Mutating a minibinder against a PaaI family thioesterase

The target is a PaaI family thioesterase from Halobacillus: MRSSSSFFAHIGFNKQIDENGRLVLNLPITKELLTETGDIPTGLFSTMLDIIIGSTIAEEVQQSTSTLSLNLHYFNLKNLGPYTSTASITYRDNKIITGEGIIRNTHGEIAAKAAGTFKILSPATEGR

The starting minibinder is: SSEIEEYFKESINHLAALWMFYFGALIELKKKGDKEKTKKILEEVLKTAKKYLPNSPQGQFLIKETEEALKKIN

Here is the predicted structure of the unmutated complex.
């Protein structure tokens, strides 16, 4: 089995850095990802939000993270791809960081959002 | 330990890593019809989620979705 970065590309996720240095997660969405009724599965949006928030935090702290909690709000699950997602850090205290993420559809409308709490996985004595 | 479990341990986001294997397996099933490969991957996702995320609400949701997907493969 190839790494999950190989599956990341297979699913269609694409990470970019925008003009302001902000991480952007793109998903062109394909029919293989849709439910039998043609809608976005909630697990796909929750994954996308978990990735963008977690990756935004990981880029800031240069360490891995673990999701402690994620509060999801889905506004529209109709397929209106392609989708983009961004996130920001909302609070930071040592090993605990909170962030917020949004997913926008092809019309720029918010399709889903999340707020999350993440634990920084710090191998404080790990040399590299 | 499996390749999926090792990747899970090393990933920057543990829950998202398992979801990516979940969705990757379902895409492979829809494109190629390989039920045996898909079943094997989903069983490893399920095993890993049960081992490391058994009491997490988000982990429980992934477990439920994975179990339902396995039932549909039969």
């Amino acid at each position: 089995m190839r790494s999950s970065s190989s599956f990341f590309a297979h699913i269609g996720f694409n990470k970019q850095i925008d003009e302001n240095g902000r991480l952007v997660l793109n998903l062109p969405i394909t029919k293989e990802l849709l439910t039998e009724t043609g809608d976005i599965p909630t697990g796909l949006f929750s994954t996308m939000l978990d990735i963008i928030i977690g990756s935004t935090i990981a880029e800031e702290v240069q360490q891995s993270t673990s999701t402690l909690s994620l509060n999801l709000h889905y506004f529209n699950l109709k397929n209106l791809g392609p989708y983009t997602s961004t996130a920001s850090i909302t609070y930071r205290d040592n090993k605990i960081i909170t962030g917020e993420g949004i997913i926008r559809n092809t019309h720029g409308e918010i399709a889903a959002k999340a707020a999350g709490t993440f634990k920084i996985l710090s191998p404080a004595t790990e040399g590299r | 330990s499996s390749e999926i479990e090792e990747y899970f341990k090393e990933s920057i986001n543990h829950l998202a890593a398992l979801w990516m294997f979940y969705f990757g397996a379902l895409i492979e099933l829809k494109k190629k019809g390989d039920k045996e490969k898909t079943k094997k991957i989903l069983e490893e996702v399920l095993k890993t989620a049960k081992k490391y995320l058994p009491n997490s609400p988000q982990g429980q949701f992934l477990i439920k979705e994975t179990e339902e997907a396995l039932k549909k493969i039969n």

All structures and binding effects here are computed predictions, not measurements.

1. Q: Binder M20 touches target F8, I11 and I51; binder F23 nestles among target I11, L33, P41, G43 and L44; binder I27 meets target H10, I11, E32 and L33. What do M20E, F23Y and I27M do? A: The mutant is predicted to bind more weakly than the start, which remains the running best. No reliable bound structure emerges, but burying glutamate among nonpolar side chains is a plausible cost.

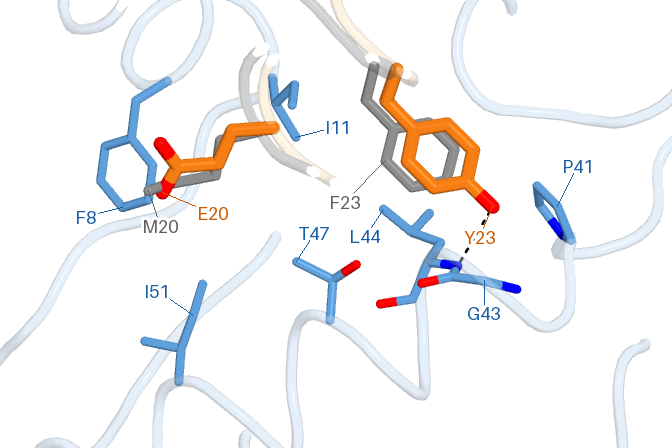
F23Y and M20E (old side chains gray, new orange) with target F8, I11, P41, G43, L44, T47 and I51 (blue). These views use one predicted model apiece and draw its polar contacts as dashes; a bond that most other predictions lack is treated as absent in the text.

2. Q: Binder E3 grazes target R2, binder I12 rests on target S64, and binder I41 has no steady partner. What about E3W, I12L and I41W? A: They are predicted to be neutral and are dropped. Both tryptophans reach target F7, W3 also lies against target R2, and leucine keeps the old contact. Extra contact need not bring a gain.

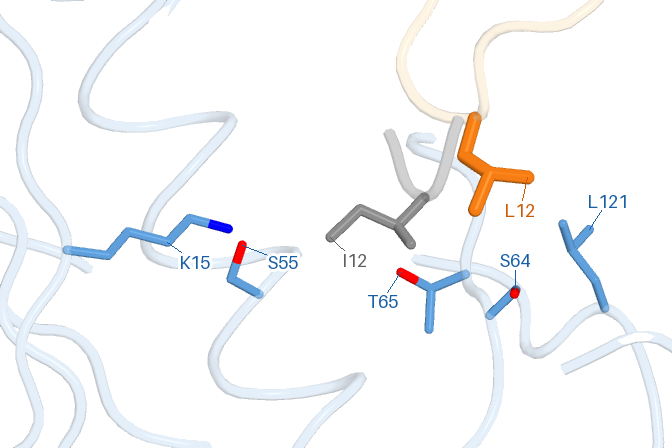
I12L with target K15, S55, S64, T65 and L121.

3. Q: Binder K31 lies against target E32, while binder E3 skims target R2. How do E3H and K31R fare? A: Predicted binding is essentially unchanged, so the start stays. Histidine finds no lasting partner, and arginine forms a salt bridge with target E32, whose benefit may be offset by the cost of shedding water.

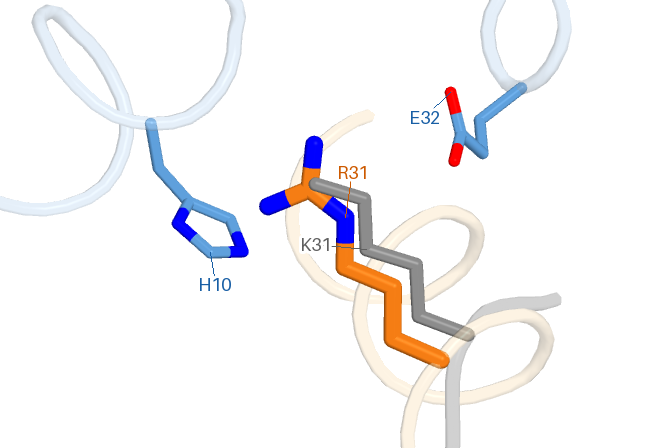
K31R with target H10 and E32.

4. Q: Binder Y7 hydrogen-bonds to target S4, binder F21 touches target F7, and binder K30 bonds to the backbone of target E32 and L34. What follows from Y7E, F21Y and K30R? A: The modelled interaction gets stronger, and this mutant becomes the running best. Glutamate keeps the side-chain bond and adds bonds to the backbone of target S4 and S5, tyrosine spreads onto target S3 and S4, and arginine preserves lysine's contacts. A closer fit to the target's N-terminus probably helps, though no mutation is isolated.

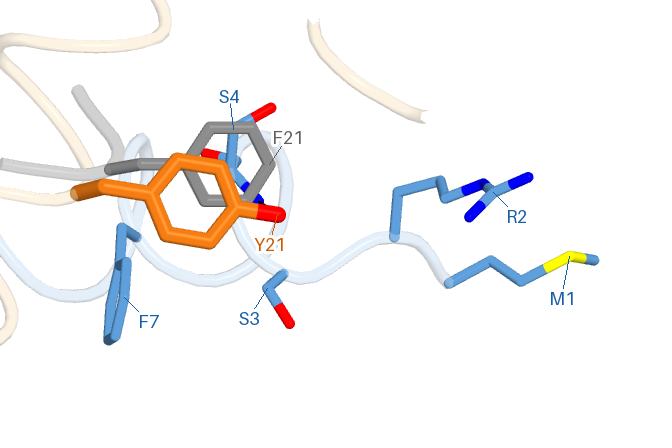
F21Y with target M1, R2, S3, S4 and F7.

5. Q: Binder I12, in a loop, touches target S64, and binder A17, in helix 2, brushes target S4. What do I12Y and A17G bring? A: The pair is predicted to improve binding and is carried forward. Tyrosine lies against target S66 and L121, binder H14 gains a hydrogen bond to target D50, and binder A16 meets target T47. The larger ring and smaller glycine may together seat the binder better.

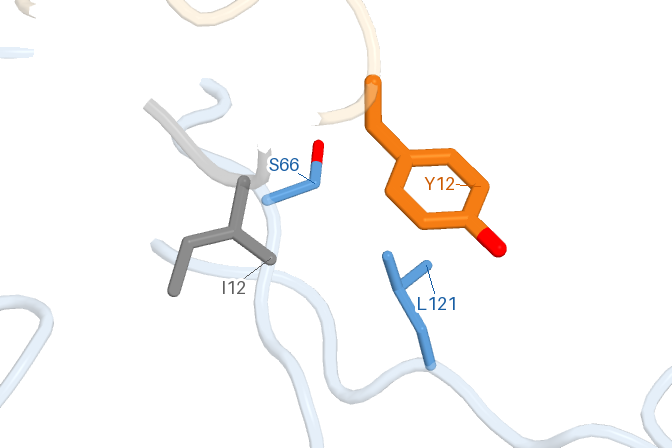
I12Y with target S66 and L121, the old binder overlaid on the new pose.

6. Q: Binder E3 skims target R2 and S3, and binder F23 fills the pocket around target I11, L33 and L44. What happens with E3Q and F23Y? A: The mutant is predicted to bind far more weakly and is discarded. Glutamine reaches target M1 and R2. Tyrosine bonds to the backbone of target L44 but leaves target L33, and binder H14 loses target D50. The hydroxyl probably suits this largely nonpolar pocket poorly.

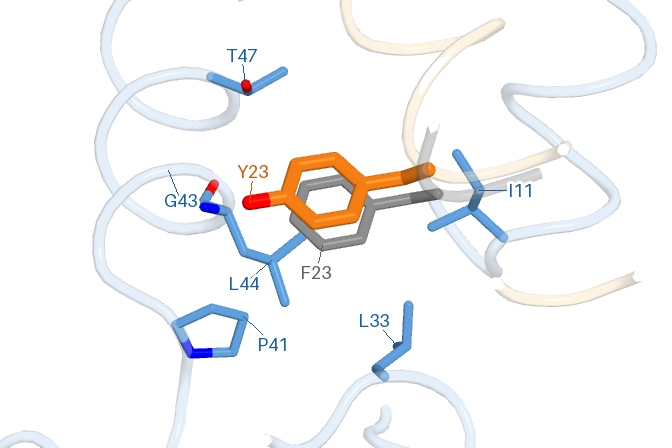
F23Y with target I11, L33, P41, G43, L44 and T47.

7. Q: Binder E3 only grazes target R2 and S3, and binder E44, in helix 3, has no regular partner. Do E3R and E44A matter? A: They are predicted to impair binding, so the running best stands. Neither new residue settles on the target, and binder H14 loses its bond. Direct contacts explain little, though a more positive surface near target R2 may be unfavorable.

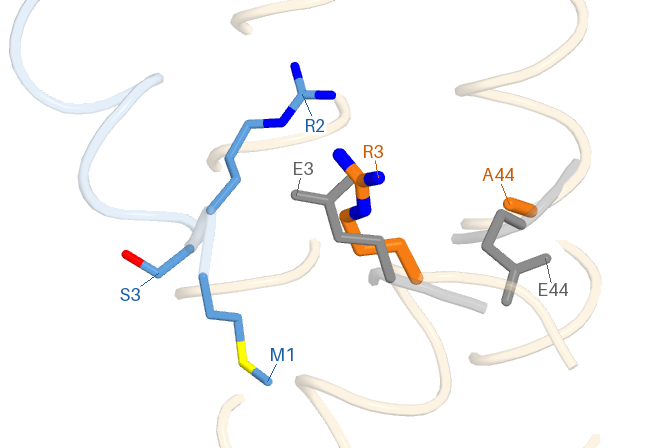
E3R and E44A with target M1, R2 and S3.

8. Q: Binder Y21 covers target R2, S3, S4 and F7, binder R30 bonds to the backbone of target E32 and L34, and binder I41 brushes target F7. What of Y21R, R30K and I41V? A: They are predicted to destabilize the complex greatly and are dropped. The binder shifts: its R21 keeps only target F7, its K30 loses target L34, and its E7 loses target S4. Disrupted N-terminal contacts are a likely cause.

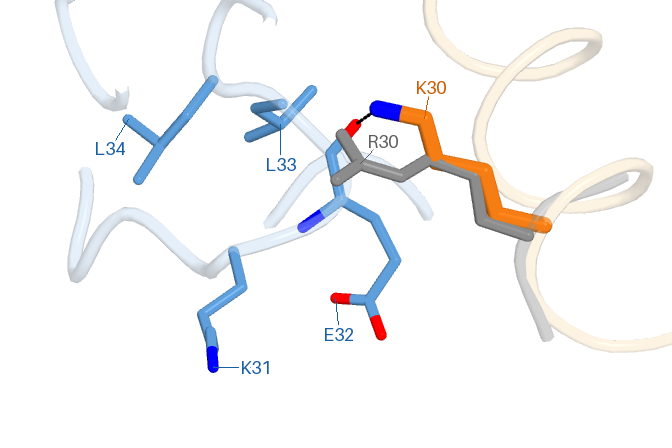
R30K with target K31, E32, L33 and L34.

9. Q: Binder E7 and E28 hydrogen-bond to target S4 and H10 respectively, and binder F23 occupies its pocket. How do E7L, F23M and E28R fare? A: The modelled interaction gets much weaker, and none is kept. The binder's placement is uncertain, but leucine's side chain cannot hydrogen-bond, methionine lacks a flat ring, and arginine reverses a charge. Any could contribute.

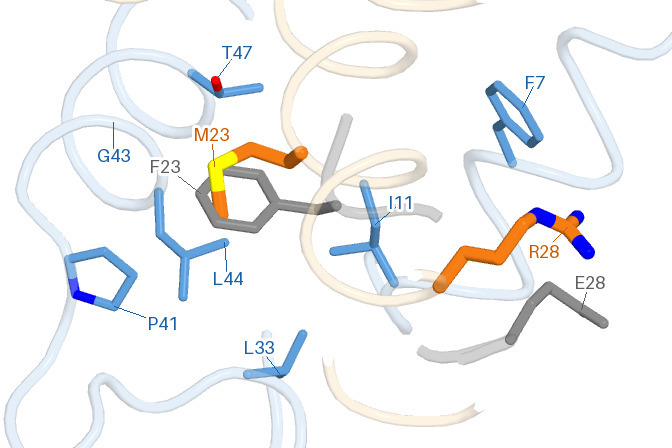
F23M and E28R with target F7, I11, L33, P41, G43, L44 and T47.

10. Q: Binder F23 sits among target I11, L33 and L44, whereas binder E44 holds nothing steadily. What do F23A and E44A do? A: They are predicted to be strongly deleterious and are set aside, with no dependable bound structure. E44A accompanies a smaller loss in mutant 7, so emptying the pocket is the likelier cause.

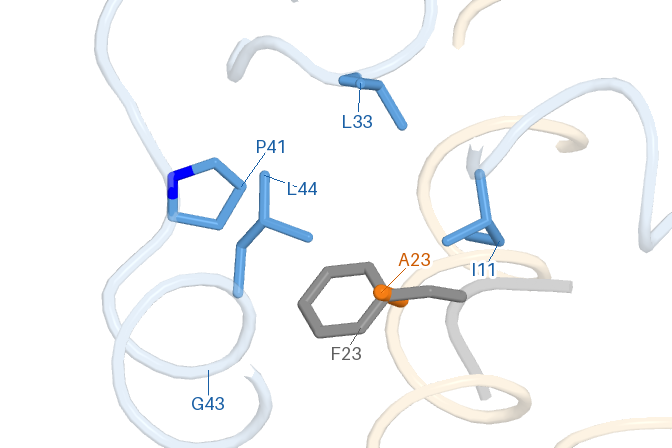
F23A with target I11, L33, P41, G43 and L44.

11. Q: Binder I4 has no steady partner, binder A16 touches target T47 and D50, and binder I27 meets target H10, I11 and L33. What about I4L, A16E and I27K? A: Predicted binding is far weaker, and the running best stays. The geometry is unresolved, but glutamate might repel target D50, and lysine would bring charge to a mostly nonpolar patch.

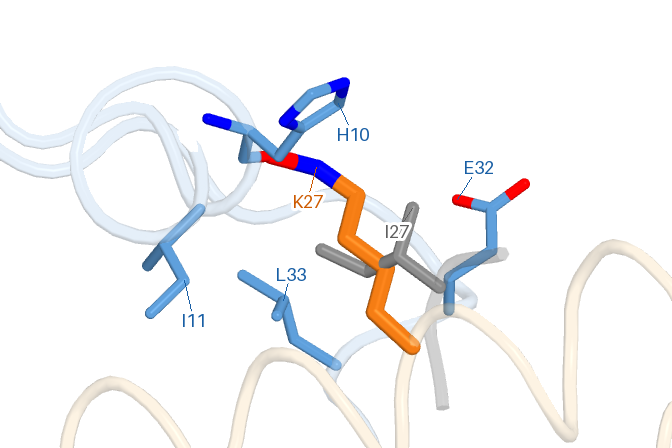
I27K with target H10, I11, E32 and L33.

12. Q: Binder F23 fills its pocket, binder E28 bonds to target H10, and binder E44 lacks a lasting contact. What comes of F23Y, E28R and E44Y? A: They are predicted to impair binding severely and are dropped. No trustworthy placement remains to explain why, although F23Y and E28R each appear in earlier large losses.

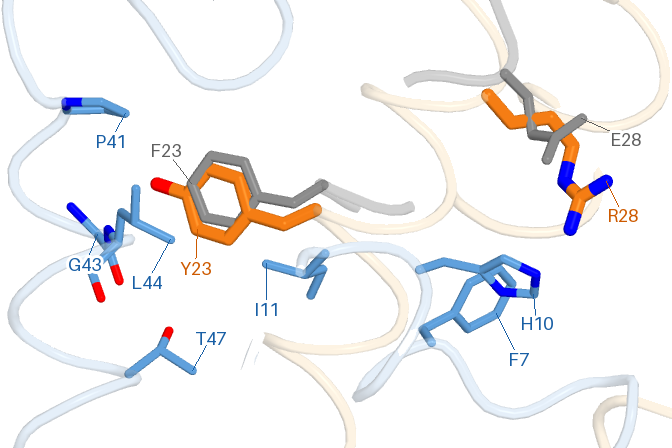
F23Y and E28R with target F7, H10, I11, P41, G43, L44 and T47.

13. Q: Binder E7 bonds to target S4, binder Y12 rests on target S66 and L121, and binder E44 is unengaged. How do E7Q, Y12E and E44W compare? A: The mutant is predicted to bind more weakly and is not kept. Glutamine lets go of the target, the new glutamate merely grazes target S66 and T67, and binder H14 loses its bond. Tryptophan reaches target M1, apparently without compensating.

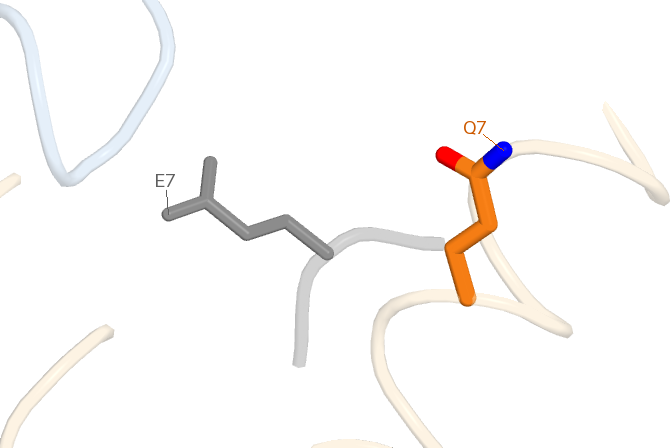
E7Q, the old binder overlaid on the new pose, with no target residue near enough to draw.

14. Q: Binder E3 skims target R2 and S3, binder A16 touches target T47 and D50, and binder F23 sits in its pocket. What do E3R, A16S and F23Y yield? A: A much weaker modelled interaction leaves the running best in place. Serine bonds to target D50 while binder H14 stops doing so. Tyrosine again trades target L33 for a backbone bond to target L44, reinforcing suspicion of the hydroxyl.

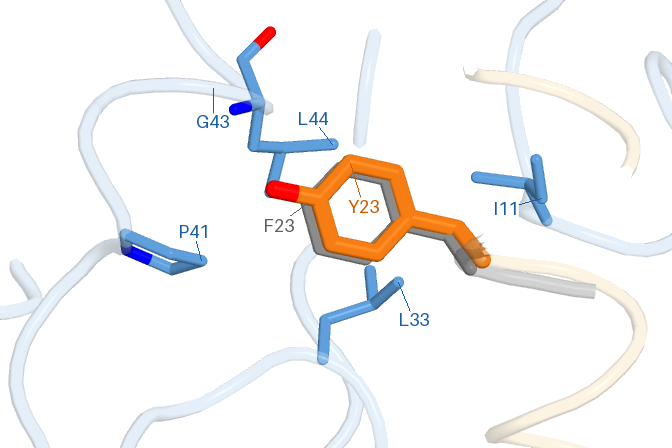
F23Y with target I11, L33, P41, G43 and L44.

15. Q: Binder K72, in helix 4, forms a salt bridge with target E36, while binder E44 has no steady partner. What about E44L and K72N? A: The pair is predicted to destabilize the complex and is dropped. Neither new residue holds the target, the binder shifts, and its E7 loses the bonds to target S4. The bridge may help orient the binder, though E44L could also matter.

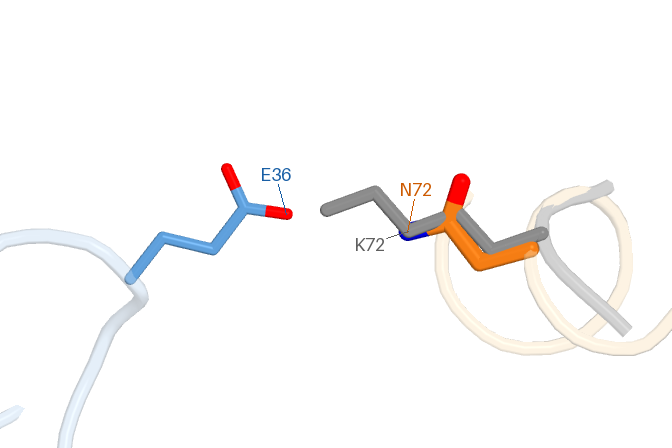
K72N with target E36.

16. Q: Binder M20 lies among target S4, F8, I11 and I51, and binder I27 against target H10, I11 and L33. What happens with M20F and I27V? A: The mutant is predicted to bind far more weakly and is discarded. It cannot be placed reliably. Perhaps a rigid ring crowds space that suits flexible methionine, while valine leaves a gap.

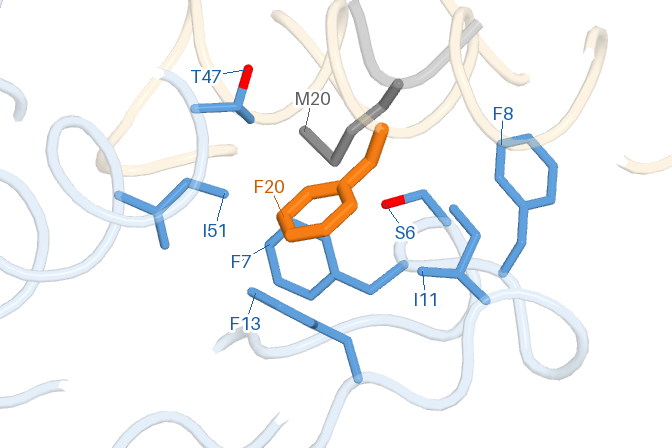
M20F with target S6, F7, F8, I11, F13, T47 and I51.

17. Q: Binder E7 bonds to target S4, binder F23 occupies its pocket, and binder I41 brushes target F7. How do E7Q, F23K and I41F fare? A: They are predicted to be highly deleterious, and none is retained. No credible arrangement emerges; burying lysine's charge in the pocket is one plausible reason.

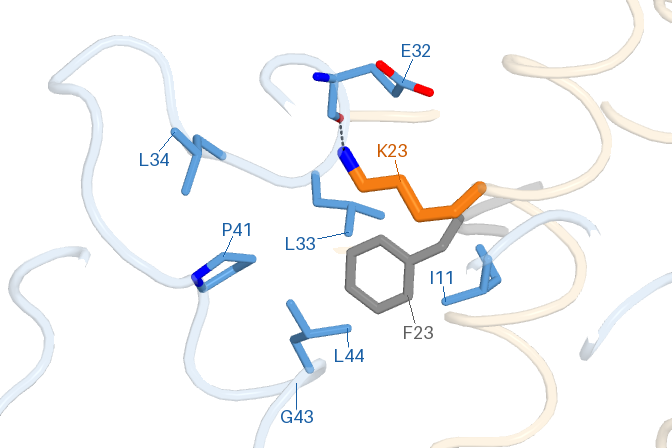
F23K with target I11, E32, L33, L34, P41, G43 and L44.

18. Q: Binder K32, in a loop, has no steady partner; binder K37, in helix 3, sits near target R2; binder F61, in helix 4, grazes target T42 and G43. What of K32D, K37E and F61E? A: The mutant is predicted to bind more tightly and becomes the running best. Binder E37 forms a salt bridge with target R2, and binder E61 hydrogen-bonds to target T42 and the backbone of target G43. Aspartate stays unengaged. Turning repulsion into attraction and pairing polar groups may both help, but their shares cannot be separated.

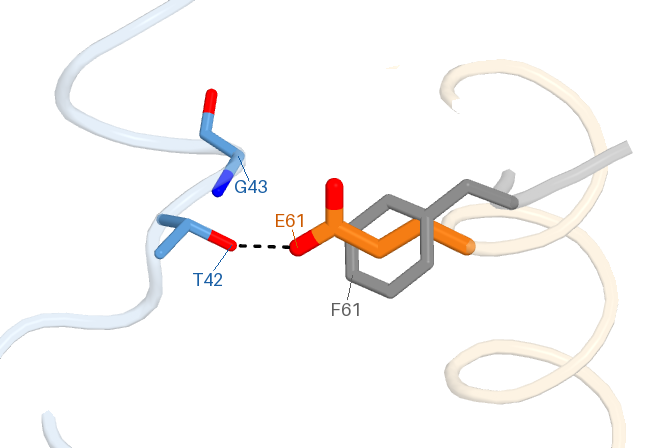
F61E with target T42 and G43.

19. Q: Binder H14 hydrogen-bonds to target D50, and binder A16 touches target T47 and D50. What do H14R and A16K do? A: They are predicted to impair binding and are dropped. Lysine forms a salt bridge with target D50, but arginine only skims target T65, binder W19 loses target T47, and binder M20 loses target I51. The added bulk probably disturbs neighboring packing.

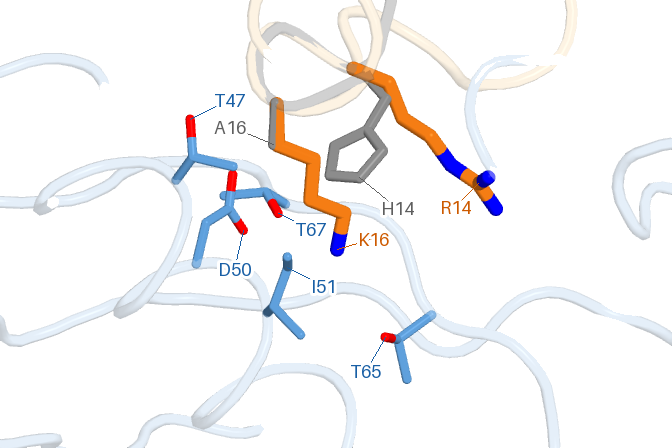
A16K and H14R with target T47, D50, I51, T65 and T67.

The overall best is mutant 18, predicted to bind far more tightly than the start, with a confidently modelled interface. It carries Y7E, I12Y, A17G, F21Y, K30R, K32D, K37E and F61E: SSEIEEEFKESYNHLAGLWMYYFGALIELRKDGDKEETKKILEEVLKTAKKYLPNSPQGQELIKETEEALKKIN

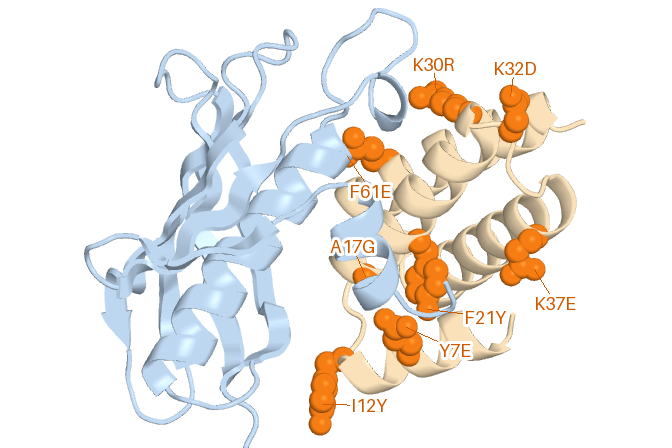
The whole final complex, target pale blue and binder pale orange, with side chains that differ from the start as orange spheres.

What does this target want from a binder? The predictions favor a closely fitted nonpolar face on binder helix 2: small A16, aromatic W19, flexible M20, branched I27, and F23 in the pocket lined by target I11, L33, P41, G43 and L44. Every mutant replacing binder A16, M20, F23 or I27 is predicted to bind more weakly, although each carries other mutations too.

Around that face, the predictions favor tyrosines at binder positions 12 and 21, together with matched polar partners. Binder E7, H14, E28 and E61 hydrogen-bond to target S4, D50, H10 and T42 respectively, and binder R30 to the backbone of target E32 and L34. Binder E3 and E37 pair with target R2, and binder K72 with target E36.

The predictions argue against charge, an added hydroxyl or altered size in the nonpolar core, and against positive charge near target R2. A new hydrogen bond or salt bridge is not expected to help when it costs the contacts around it.